Side-chain swaps in an antibody Fv against a DUF306 protein

The target was a DUF306 domain-containing protein from Actinomycetes, or possibly one domain of it. Its site comprised a short strand, the loop following it and a group of arginines.

Target sequence: MSTPARTDVVGRWLPEGGPPRAFLELRDNGDLAGHDGCNRFGGQQWSLDGKKVVTSGARVSTLMACPDVDTWLGQATTFVWDDGHLRAVGPDGTDLGVLLTDPD

Starting Fv: VH: QVQLVQSGAEVKKPGSSVKVSCKASGGSFSDYPYSWVRQAPGQGLEYLGWIDADDGKTKYNEKFKGRVTITADKSTSTAYMELSSLRSEDTAVYYCARGLGAIVEGDAYDYWGQGTMVTVSS VL: DVVMTQSPLSLPVTLGQPASISCRSSQSLLSSGVGNVLYWFQQRPGQSPRRLIYKASDRDSGVPDRFSGSGSGTDFTLKISRVEAEDVGVYYCMQTLGERFTFGQGTKLEIK

The predicted pose of the binder on its target:
């Protein structure tokens, strides 16, 4: 089945090859939270539109500088379902990276 | 709305330890870091460290290395700061703060506890 | 560690007149993708600190527009265009570079 159910996307997602501590969490109550390897982010909502995980609402984040950390997950505004993975997409449509389910 | 309530004032002898609590309500405890800041009488603000309430990672001011321990208890939505080997110069008001340095797009708020006076005297 | 240096440390001001507070850092606070990780706090007598400015120049909600922040890199300024009685207190700059936070020494603002 090419279109995911809501239950397929709820959970914690880890960036492939991403920095330690980084994750995206899509909560069953519609809340979105995460960590980009440097900064906490959250305060947003998510919804599923076909294959797209769409985010809305004002983003809350910490504002620290971590020059040695690639924080690409923090730039994502949309996530696209691709056969059990999520592809993170930036505000300009740029493909940022891949998220995998947390094995645990 | 977020509210941080700290434990009451303490009087301690040199060489002892103090543990100050900071109970959070009105928000998601695990979604933000918690910071501890102190202020000696008539002096400025001095940063002690922070904890990420989700994974327990801490970062401390090197000045307090080995003397400060910051912890968090998700089940009670409470952060703690313990300072050991107390000296008279540790006499201060100790503040907790949620989201120190955090922003909301277009508007940002940090939240502070009311402060806890710790007096170290013989 | 990044050293934050404020001047002046004491600032007596006539009511209704402008005030200016300087903050200098030992390292650049301008960070790619984040901007200047520099903040201004106000602490009124007997109160907990309150943030006024983030990213060197952005006001928090509810902060009067007579407060403005400027500067980049290592040199930053907080200005109050017309000081009011409620502005009495101590002002601190703070930085968050490298996940380590430090405050300036504070500037005590008093009405002459």
């Amino acid at each position: 089945m090419s279109t995911p159910a809501r239950t397929d996307v709820v959970g914690r997602w880890l960036p492939e090859g991403g920095p330690p501590r980084a994750f995206l969490e899509l909560r069953d109550n519609g809340d979105l939270a995460g960590h980009d390897g440097c900064n906490r982010f959250g305060g947003q909502q998510w919804s599923l539109d076909g294959k797209k995980v769409v985010t809305s609402g004002a983003r809350v984040s910490t504002l620290m500088a971590c020059p040695d950390v690639d924080t690409w997950l923090g730039q994502a505004t949309t996530f696209v379902w691709d056969d059990g993975h999520l592809r993170a997409v930036g505000p300009d449509g740029t493909d940022l990276g891949v998220l995998l389910t947390d094995p645990d | 709305q977020v509210q941080l309530v700290q434990s009451g004032a303490e009087v301690k002898k040199p060489g002892s330890s103090v543990k100050v609590s900071c109970k959070a309500s009105g928000g998601s405890f695990s979604d933000y870091p918690y910071s501890w800041v102190r202020q000696a009488p008539g002096q400025g603000l001095e940063y002690l460290g922070w904890i990420d309430a989700d994974d327990g990672k801490t970062k401390y001011n090197e000045k307090f290395k080995g003397r400060v321990t910051i912890t968090a208890d998700k089940s009670t939505s409470t952060a703690y700061m313990e300072l050991s080997s107390l000296r008279s110069e540790d006499t201060a008001v100790y503040y907790c703060a949620r989201g120190l340095g955090a922003i909301v797009e277009g508007d940002a708020y940090d939240y502070w506890g009311q402060g806890t006076m710790v007096t170290v005297s013989s | 560690d990044v050293v934050m240096t404020q001047s002046p440390l004491s600032l007596p001001v006539t009511l209704g007149q402008p005030a200016s507070i300087s903050c200098r850092s030992s390292q650049s606070l301008l960070s790619s993708g984040v901007g200047n990780v520099l903040y201004w706090f106000q602490q009124r007598p007997g109160q907990s600190p309150r943030r006024l400015i983030y990213k060197a120049s952005d006001r928090d909600s509810g902060v009067p527009d007579r407060f403005s922040g400027s500067g980049s890199g290592t040199d930053f300024t907080l200005k109050i265009s017309r000081v009011e009685a409620e502005d009495v207190g101590v002002y601190y700059c703070m930085q968050t570079l490298g996940e380590r936070f430090t405050f300036g020494q504070g500037t005590k603002l008093e009405i002459k």

Antibody residues are marked HC (heavy chain) or LC (light chain) and numbered sequentially along each chain; unmarked residues belong to the target. Initially, CDR-H3 and the light chain lay along target Arg59 to Cys66, while acidic antibody residues faced Arg12, Arg21, Arg27 and Arg40. All structures and effects on binding were computed predictions, not measurements. Each mutant was built on the best design so far, called the template.

Mutant 1. For HC Asp31Gln with HC Asp54Gln, the predicted outcome was a loss of affinity. HC Asp31 had formed a salt bridge with Arg27, and HC Asp54 with Arg12 and Arg40. Neutral glutamine cannot pair charges in this way, a plausible cause, although the mutant could not be placed reliably.

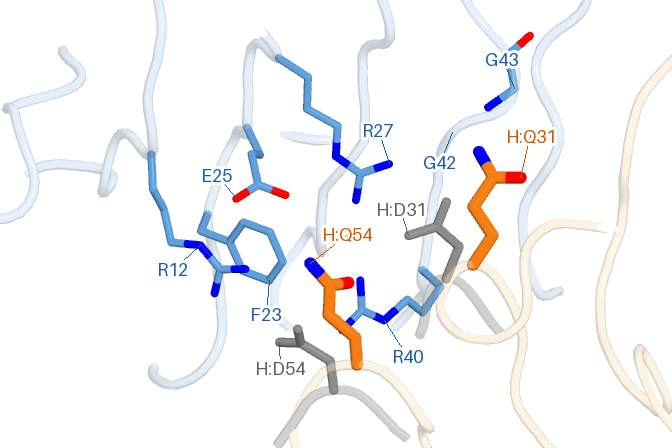
HC Asp31Gln and HC Asp54Gln overlaid on the template's pose near Arg12, Arg27 and Arg40, with old side chains gray, new ones orange and target residues blue. Here and below, any dashes link polar atoms that lie close in one sampled model; the description keeps to bonds found in a majority of the models.

Mutant 2. Modelling placed HC Ser30Arg with LC Val37Leu about level with the template, which was retained. The new arginine paired with Glu25 but sat near the like charges of Arg12 and Arg27. The leucine filled in against Leu63, Met64 and Ala65, while two light-chain hydrogen bonds to that loop disappeared. Gains and losses may have cancelled.

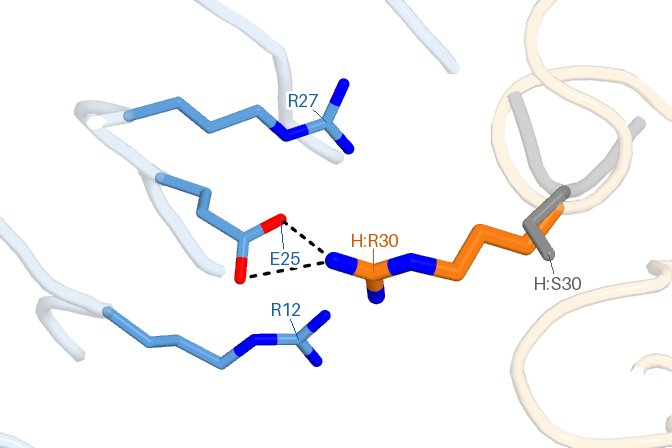
HC Ser30Arg beside Arg12, Glu25 and Arg27.

Mutant 3. After HC Gly101Tyr and LC Tyr39Val, predicted binding moved neither up nor down, and neither swap was kept. The new ring rested on Thr62 and Met64, adding to the backbone hydrogen bond that glycine had made with Leu63. The short valine gave up both of LC Tyr39's interactions with Leu63, possibly offsetting this.

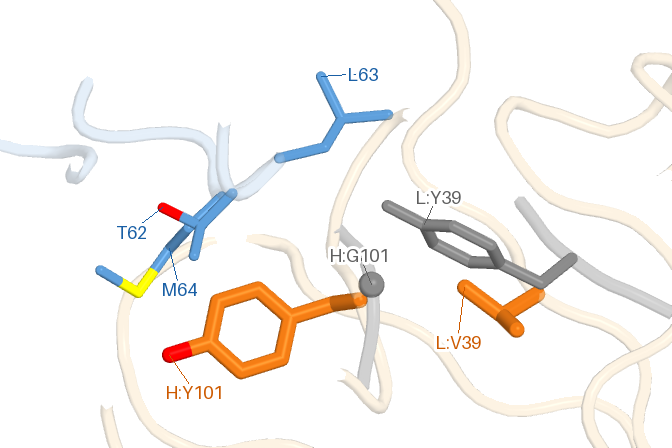
HC Gly101Tyr and LC Tyr39Val around Thr62, Leu63 and Met64.

Mutant 4. Once the binder acquired HC Asp52Ser and HC Val104Leu, the complex was expected to be far less stable. HC Asp52 had bridged Arg21 and Arg40, and HC Val104 had lain against Val60. No dependable pose emerged, so lost charge pairing and crowding at the strand remained conjectures.

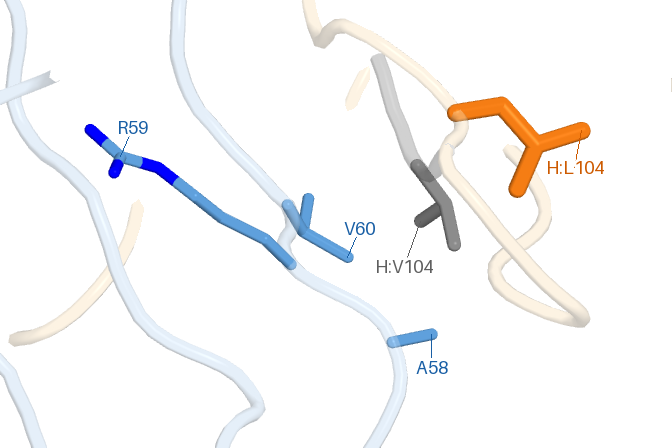
HC Val104Leu near Ala58, Arg59 and Val60.

Mutant 5. With HC Lys57His and HC Gly101Phe, predicted affinity rose, and this mutant became the template. Histidine, largely uncharged, stayed against Arg21 and probably relieved the repulsion felt by lysine. Phenylalanine covered Thr62 and Met64, which glycine could not do, and preserved the backbone bond to Leu63. Either swap or both could have contributed.

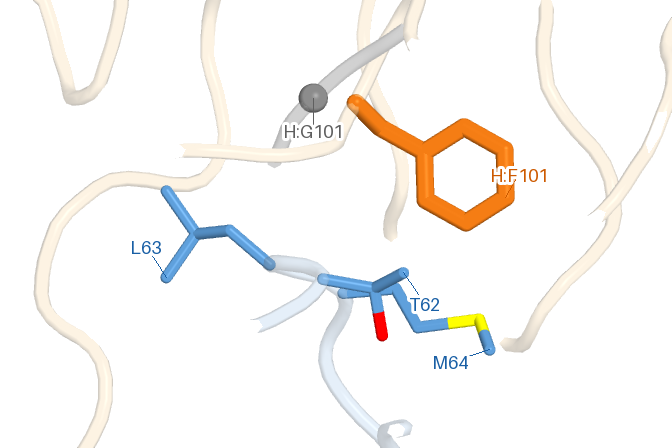
HC Gly101Phe with Thr62, Leu63 and Met64.

Mutant 6. HC His57Lys with HC Phe101Ser disfavored binding in the model. A positive charge returned beside Arg21, and the small, polar serine kept the backbone bond to Leu63 without covering Thr62 or Met64. Both proposed benefits of mutant 5 were thus removed.

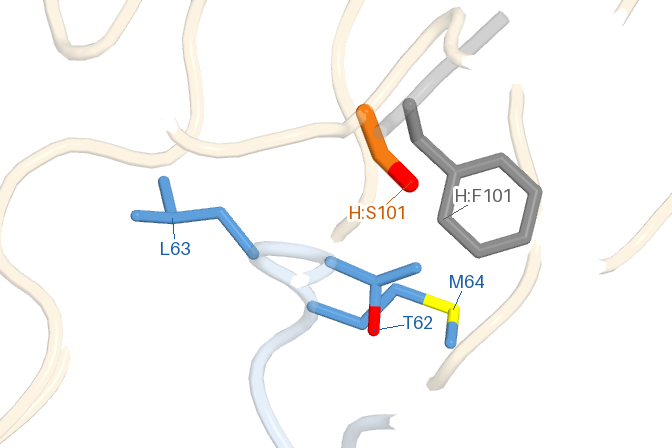
HC Phe101Ser with Thr62, Leu63 and Met64.

Mutant 7. For HC His57Tyr with LC Thr96Trp, the prediction was reduced affinity. Tyrosine still touched Arg21, but tryptophan lacked threonine's hydrogen bond to the Leu63 backbone. Its bulk may also have crowded Met64, which lost contact with both HC Phe101 and LC Phe101.

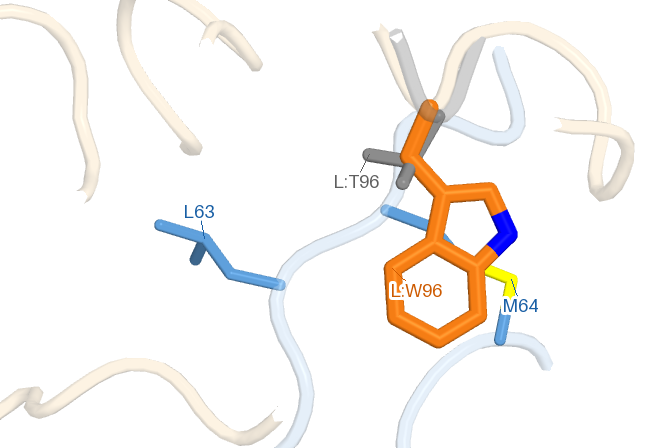
LC Thr96Trp beside Leu63 and Met64.

Mutant 8. The calculation put LC Ser31Phe with LC Gly98Asn above the template, and both were carried forward. Serine had only grazed Ala65, whereas phenylalanine lay against Ala65 and Pro67, as LC Leu97 now also did. Asparagine kept glycine's backbone bond to Ala65. Burial of this nonpolar stretch of loop was a likely source of the gain.

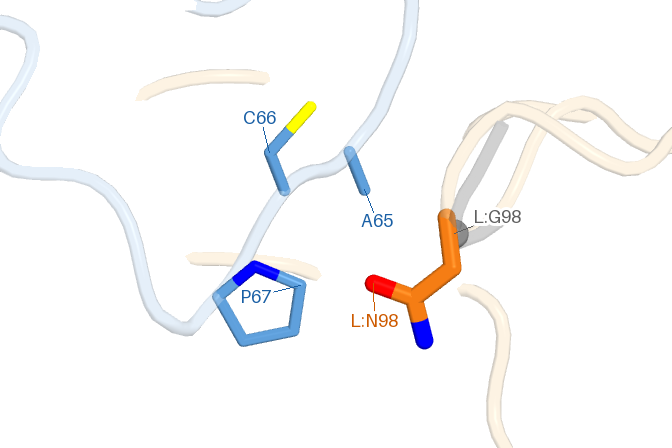
LC Gly98Asn near Ala65, Cys66 and Pro67.

Mutant 9. After HC Asp54Glu, HC His57Phe, HC Ile103Val and LC Phe31Tyr, modelled binding moved downward. Glutamate kept the charge but lost aspartate's salt bridges to Arg12 and Arg40. The other three residues preserved their predecessors' contacts, and valine added one with Leu63. The lost bridges offered one explanation, though no swap was tested alone.

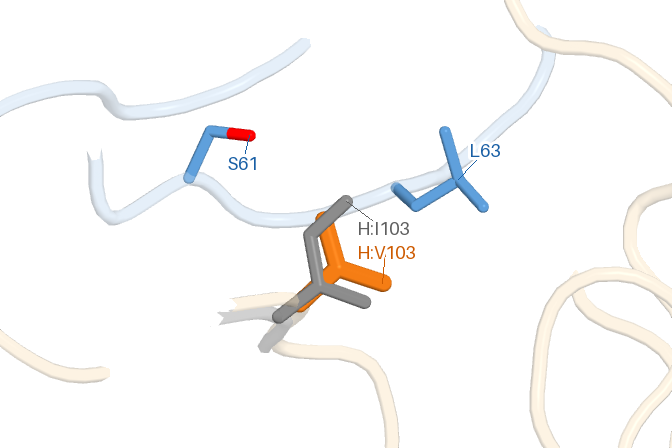
HC Ile103Val beside Ser61 and Leu63.

Mutant 10. Given HC Ser30Thr, HC Pro33Glu, HC His57Tyr and LC Phe31Ser, the complex was predicted to be about as stable as before, so the template stood. HC Glu33 traded proline's contact with Thr62 for a salt bridge to Arg40, which HC Asp54 in turn lost. The new pairing may have compensated for reduced light-chain cover of Ala65 and Pro67. Contacts at HC positions 30 and 57 were unchanged.

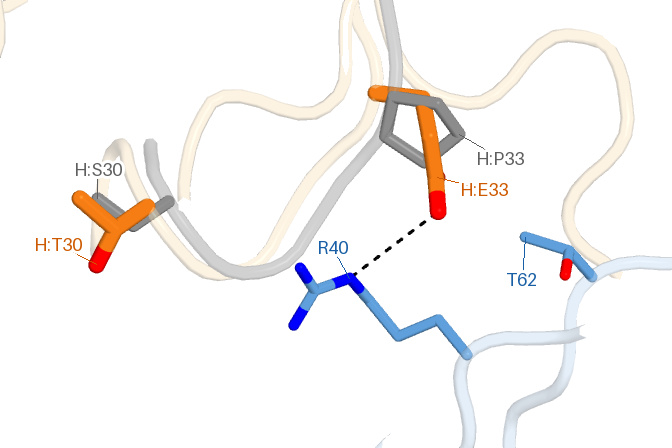
HC Pro33Glu and HC Ser30Thr near Arg40 and Thr62.

Mutant 11. With HC Ser30Thr and HC His57Lys, computed affinity fell. Threonine, like serine, hardly reached Arg40. The only evident difference was lysine's positive charge beside Arg21, which again suggested repulsion.

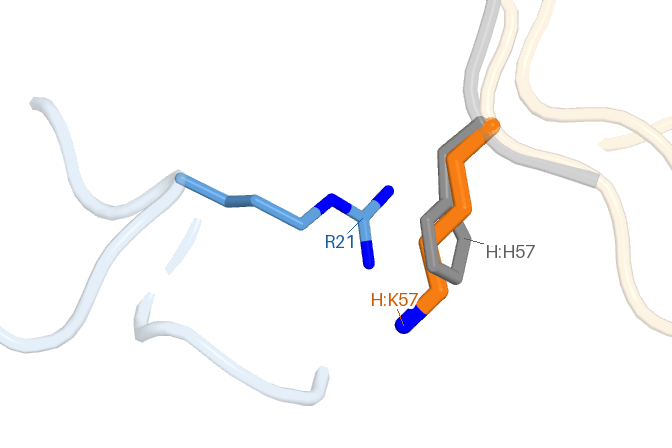
HC His57Lys beside Arg21.

Mutant 12. LC Thr96Asn with LC Glu99Gln, both in CDR-L3, was predicted to disfavor binding. Asparagine still bonded to the Leu63 backbone but lost threonine's contacts with Met64 and Ala65. Glutamine stayed on Met64 without the salt bridge to Arg21. LC Val37 and LC Tyr39 also lost packing, suggesting a looser hold on the loop.

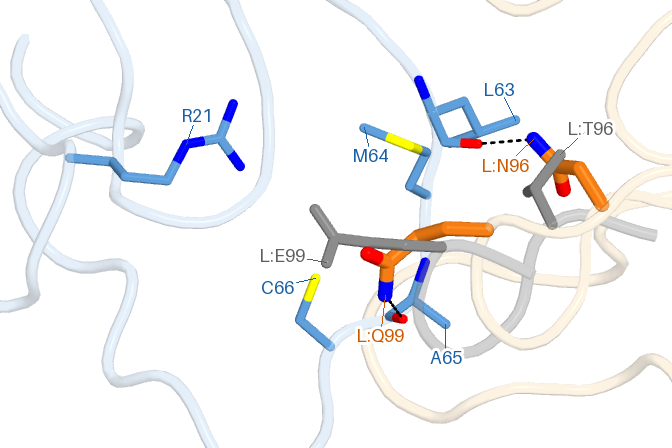
LC Thr96Asn and LC Glu99Gln with Arg21 and Leu63 to Cys66.

Mutant 13. For HC Asp52Gly with LC Leu97Ile, the computed result was a loss of affinity. Glycine forfeited the salt bridges to Arg21 and Arg40, and HC Asp31, HC Asp54 and HC Asp55 each lost one too, as though HC Asp52 had steadied the acidic cluster. Isoleucine kept contact with Pro67 but not Ala65.

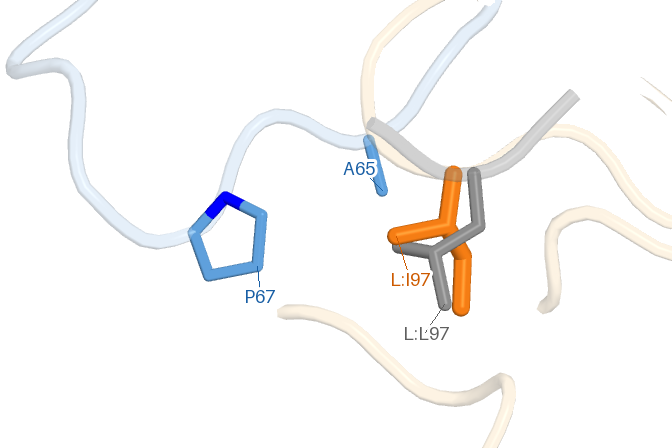
LC Leu97Ile beside Ala65 and Pro67.

Mutant 14. Modelling placed HC Phe101Leu with LC Phe31Tyr below the template. Leucine still met Thr62, Leu63 and Met64, and tyrosine still covered Ala65 and Pro67. Apart from a lost backbone bond between LC Thr96 and Ala65, the contacts did little to explain the result.

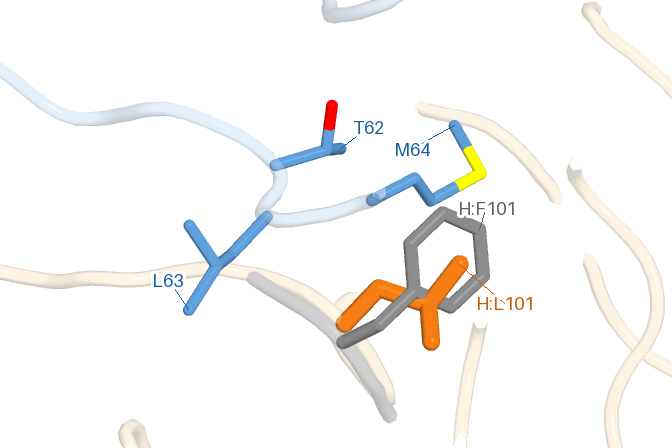
HC Phe101Leu with Thr62, Leu63 and Met64.

Mutant 15. After HC Asp54Glu and LC Glu99Gln, predicted binding declined. HC Glu54 paired with Arg12 and touched Phe23, but both it and HC Asp52 lost their bridges to Arg40, which paired with HC Asp31 instead. Glutamine exchanged the Arg21 bridge for a hydrogen bond to the Cys38 backbone. A net loss of charge pairing was a plausible cause.

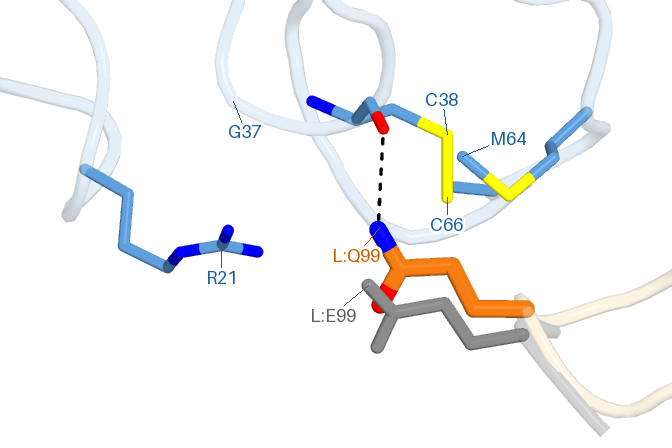
LC Glu99Gln among Arg21, Cys38, Met64 and Cys66.

Mutant 16. Once the binder acquired HC Asp31Pro, HC Asp54Glu, HC Tyr109Arg and LC Gly33Tyr, the complex was expected to be more stable, and all four entered the template. Proline and glutamate leaned on Arg40 in place of the aspartates' salt bridges, while HC Asp55 gained a bridge to it. LC Tyr33 reached Gln75 on a helix that glycine had not touched. HC position 109 made no lasting contact before or after. Closer enclosure of Arg40 and a wider interface may both have helped.

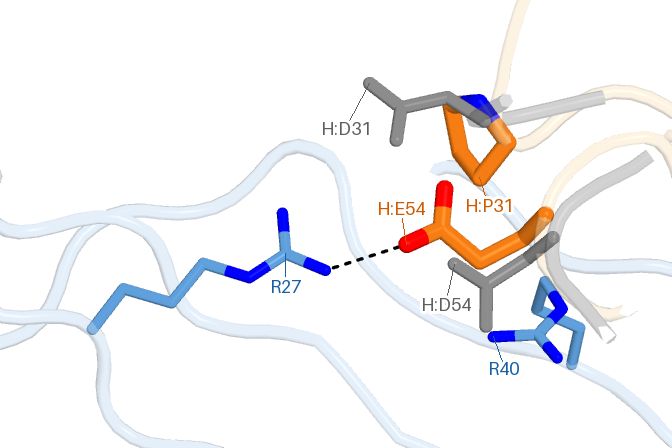
HC Asp31Pro and HC Asp54Glu near Arg27 and Arg40, with the old binder overlaid on the new pose.

Mutant 17. With HC Asp52Trp and HC Ile103Tyr, predicted affinity fell steeply. Tryptophan lay against Arg40 and Phe41 but could not replace the salt bridge, while tyrosine kept isoleucine's contacts with Ser61 and Leu63. The binder shifted, perhaps to accommodate the added bulk, drawing HC Pro33 off Thr62 and bringing HC Glu54 near the like charge of Glu25.

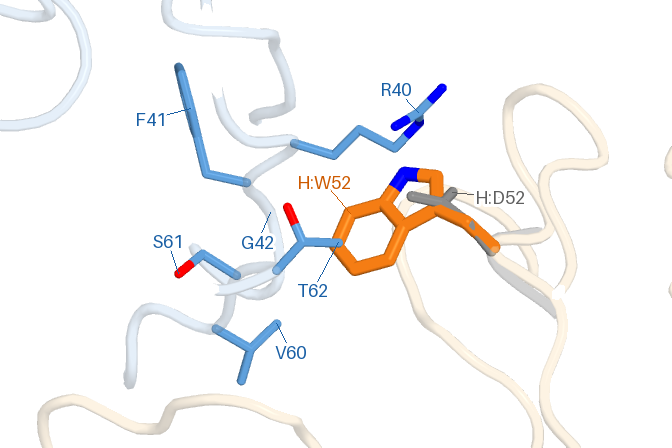
HC Asp52Trp near Arg40, Phe41 and Thr62, with the old binder overlaid on the new pose.

Mutant 18. HC Glu105Asp with LC Glu99Gln worked against binding in the model. HC Glu105 had rested on Ala58 and Arg59 and hydrogen-bonded to the Arg59 backbone, whereas the shorter aspartate scarcely reached either. Glutamine again traded the Arg21 bridge for a bond to Cys38. Lost reach, lost charge or both could have been responsible.

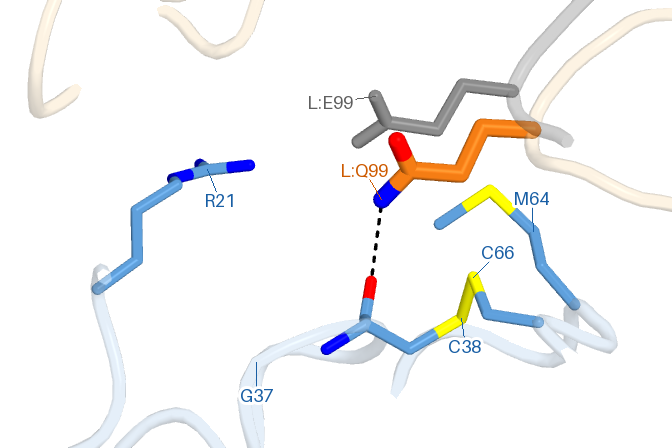
LC Glu99Gln with Arg21, Cys38, Met64 and Cys66.

Mutant 16 was the best design overall and was predicted to bind far better than the starting Fv. It carried HC Asp31Pro, HC Asp54Glu, HC Lys57His, HC Gly101Phe, HC Tyr109Arg, LC Ser31Phe, LC Gly33Tyr and LC Gly98Asn.

Final Fv: VH: QVQLVQSGAEVKKPGSSVKVSCKASGGSFSPYPYSWVRQAPGQGLEYLGWIDAEDGHTKYNEKFKGRVTITADKSTSTAYMELSSLRSEDTAVYYCARGLFAIVEGDARDYWGQGTMVTVSS VL: DVVMTQSPLSLPVTLGQPASISCRSSQSLLFSYVGNVLYWFQQRPGQSPRRLIYKASDRDSGVPDRFSGSGSGTDFTLKISRVEAEDVGVYYCMQTLNERFTFGQGTKLEIK

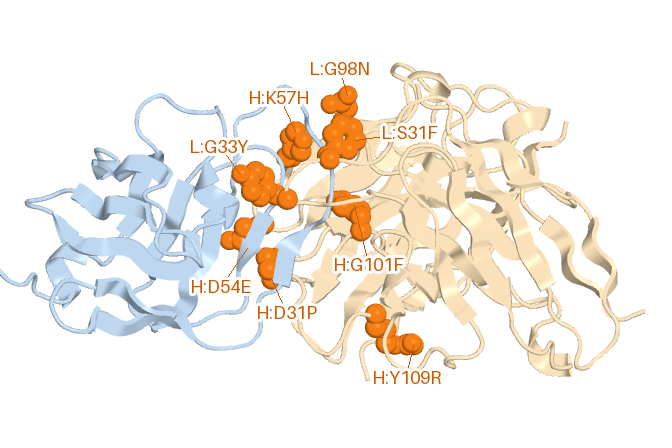
The final complex, with the target pale blue, the binder pale orange and side chains differing from the start as orange spheres.

Because swaps always came in groups, preferences at single positions remained inferences. Along Arg59 to Pro67, the predictions favored backbone hydrogen bonds from HC positions 101, 103 and 105 and LC positions 96 and 98, surrounded by nonpolar packing. The preferred side chains were phenylalanine at HC 101 over Thr62 and Met64, a long glutamate at HC 105 and a compact threonine at LC 96. Aromatic rings at LC 31, over Ala65 and Pro67, and at LC 33, toward Gln75, accompanied gains, although the former was dispensable in one combination.

At Arg21 and Arg40, the predictions favored keeping the acids HC Asp52, HC Asp55 and LC Glu99, with histidine at HC 57. HC positions 31 and 54 depended on context and could trade salt bridges for packing. The changes to avoid were lysine beside Arg21, replacement of HC Asp52 or LC Thr96, and neutralization of LC Glu99, since every mutant that introduced one was predicted to bind more weakly.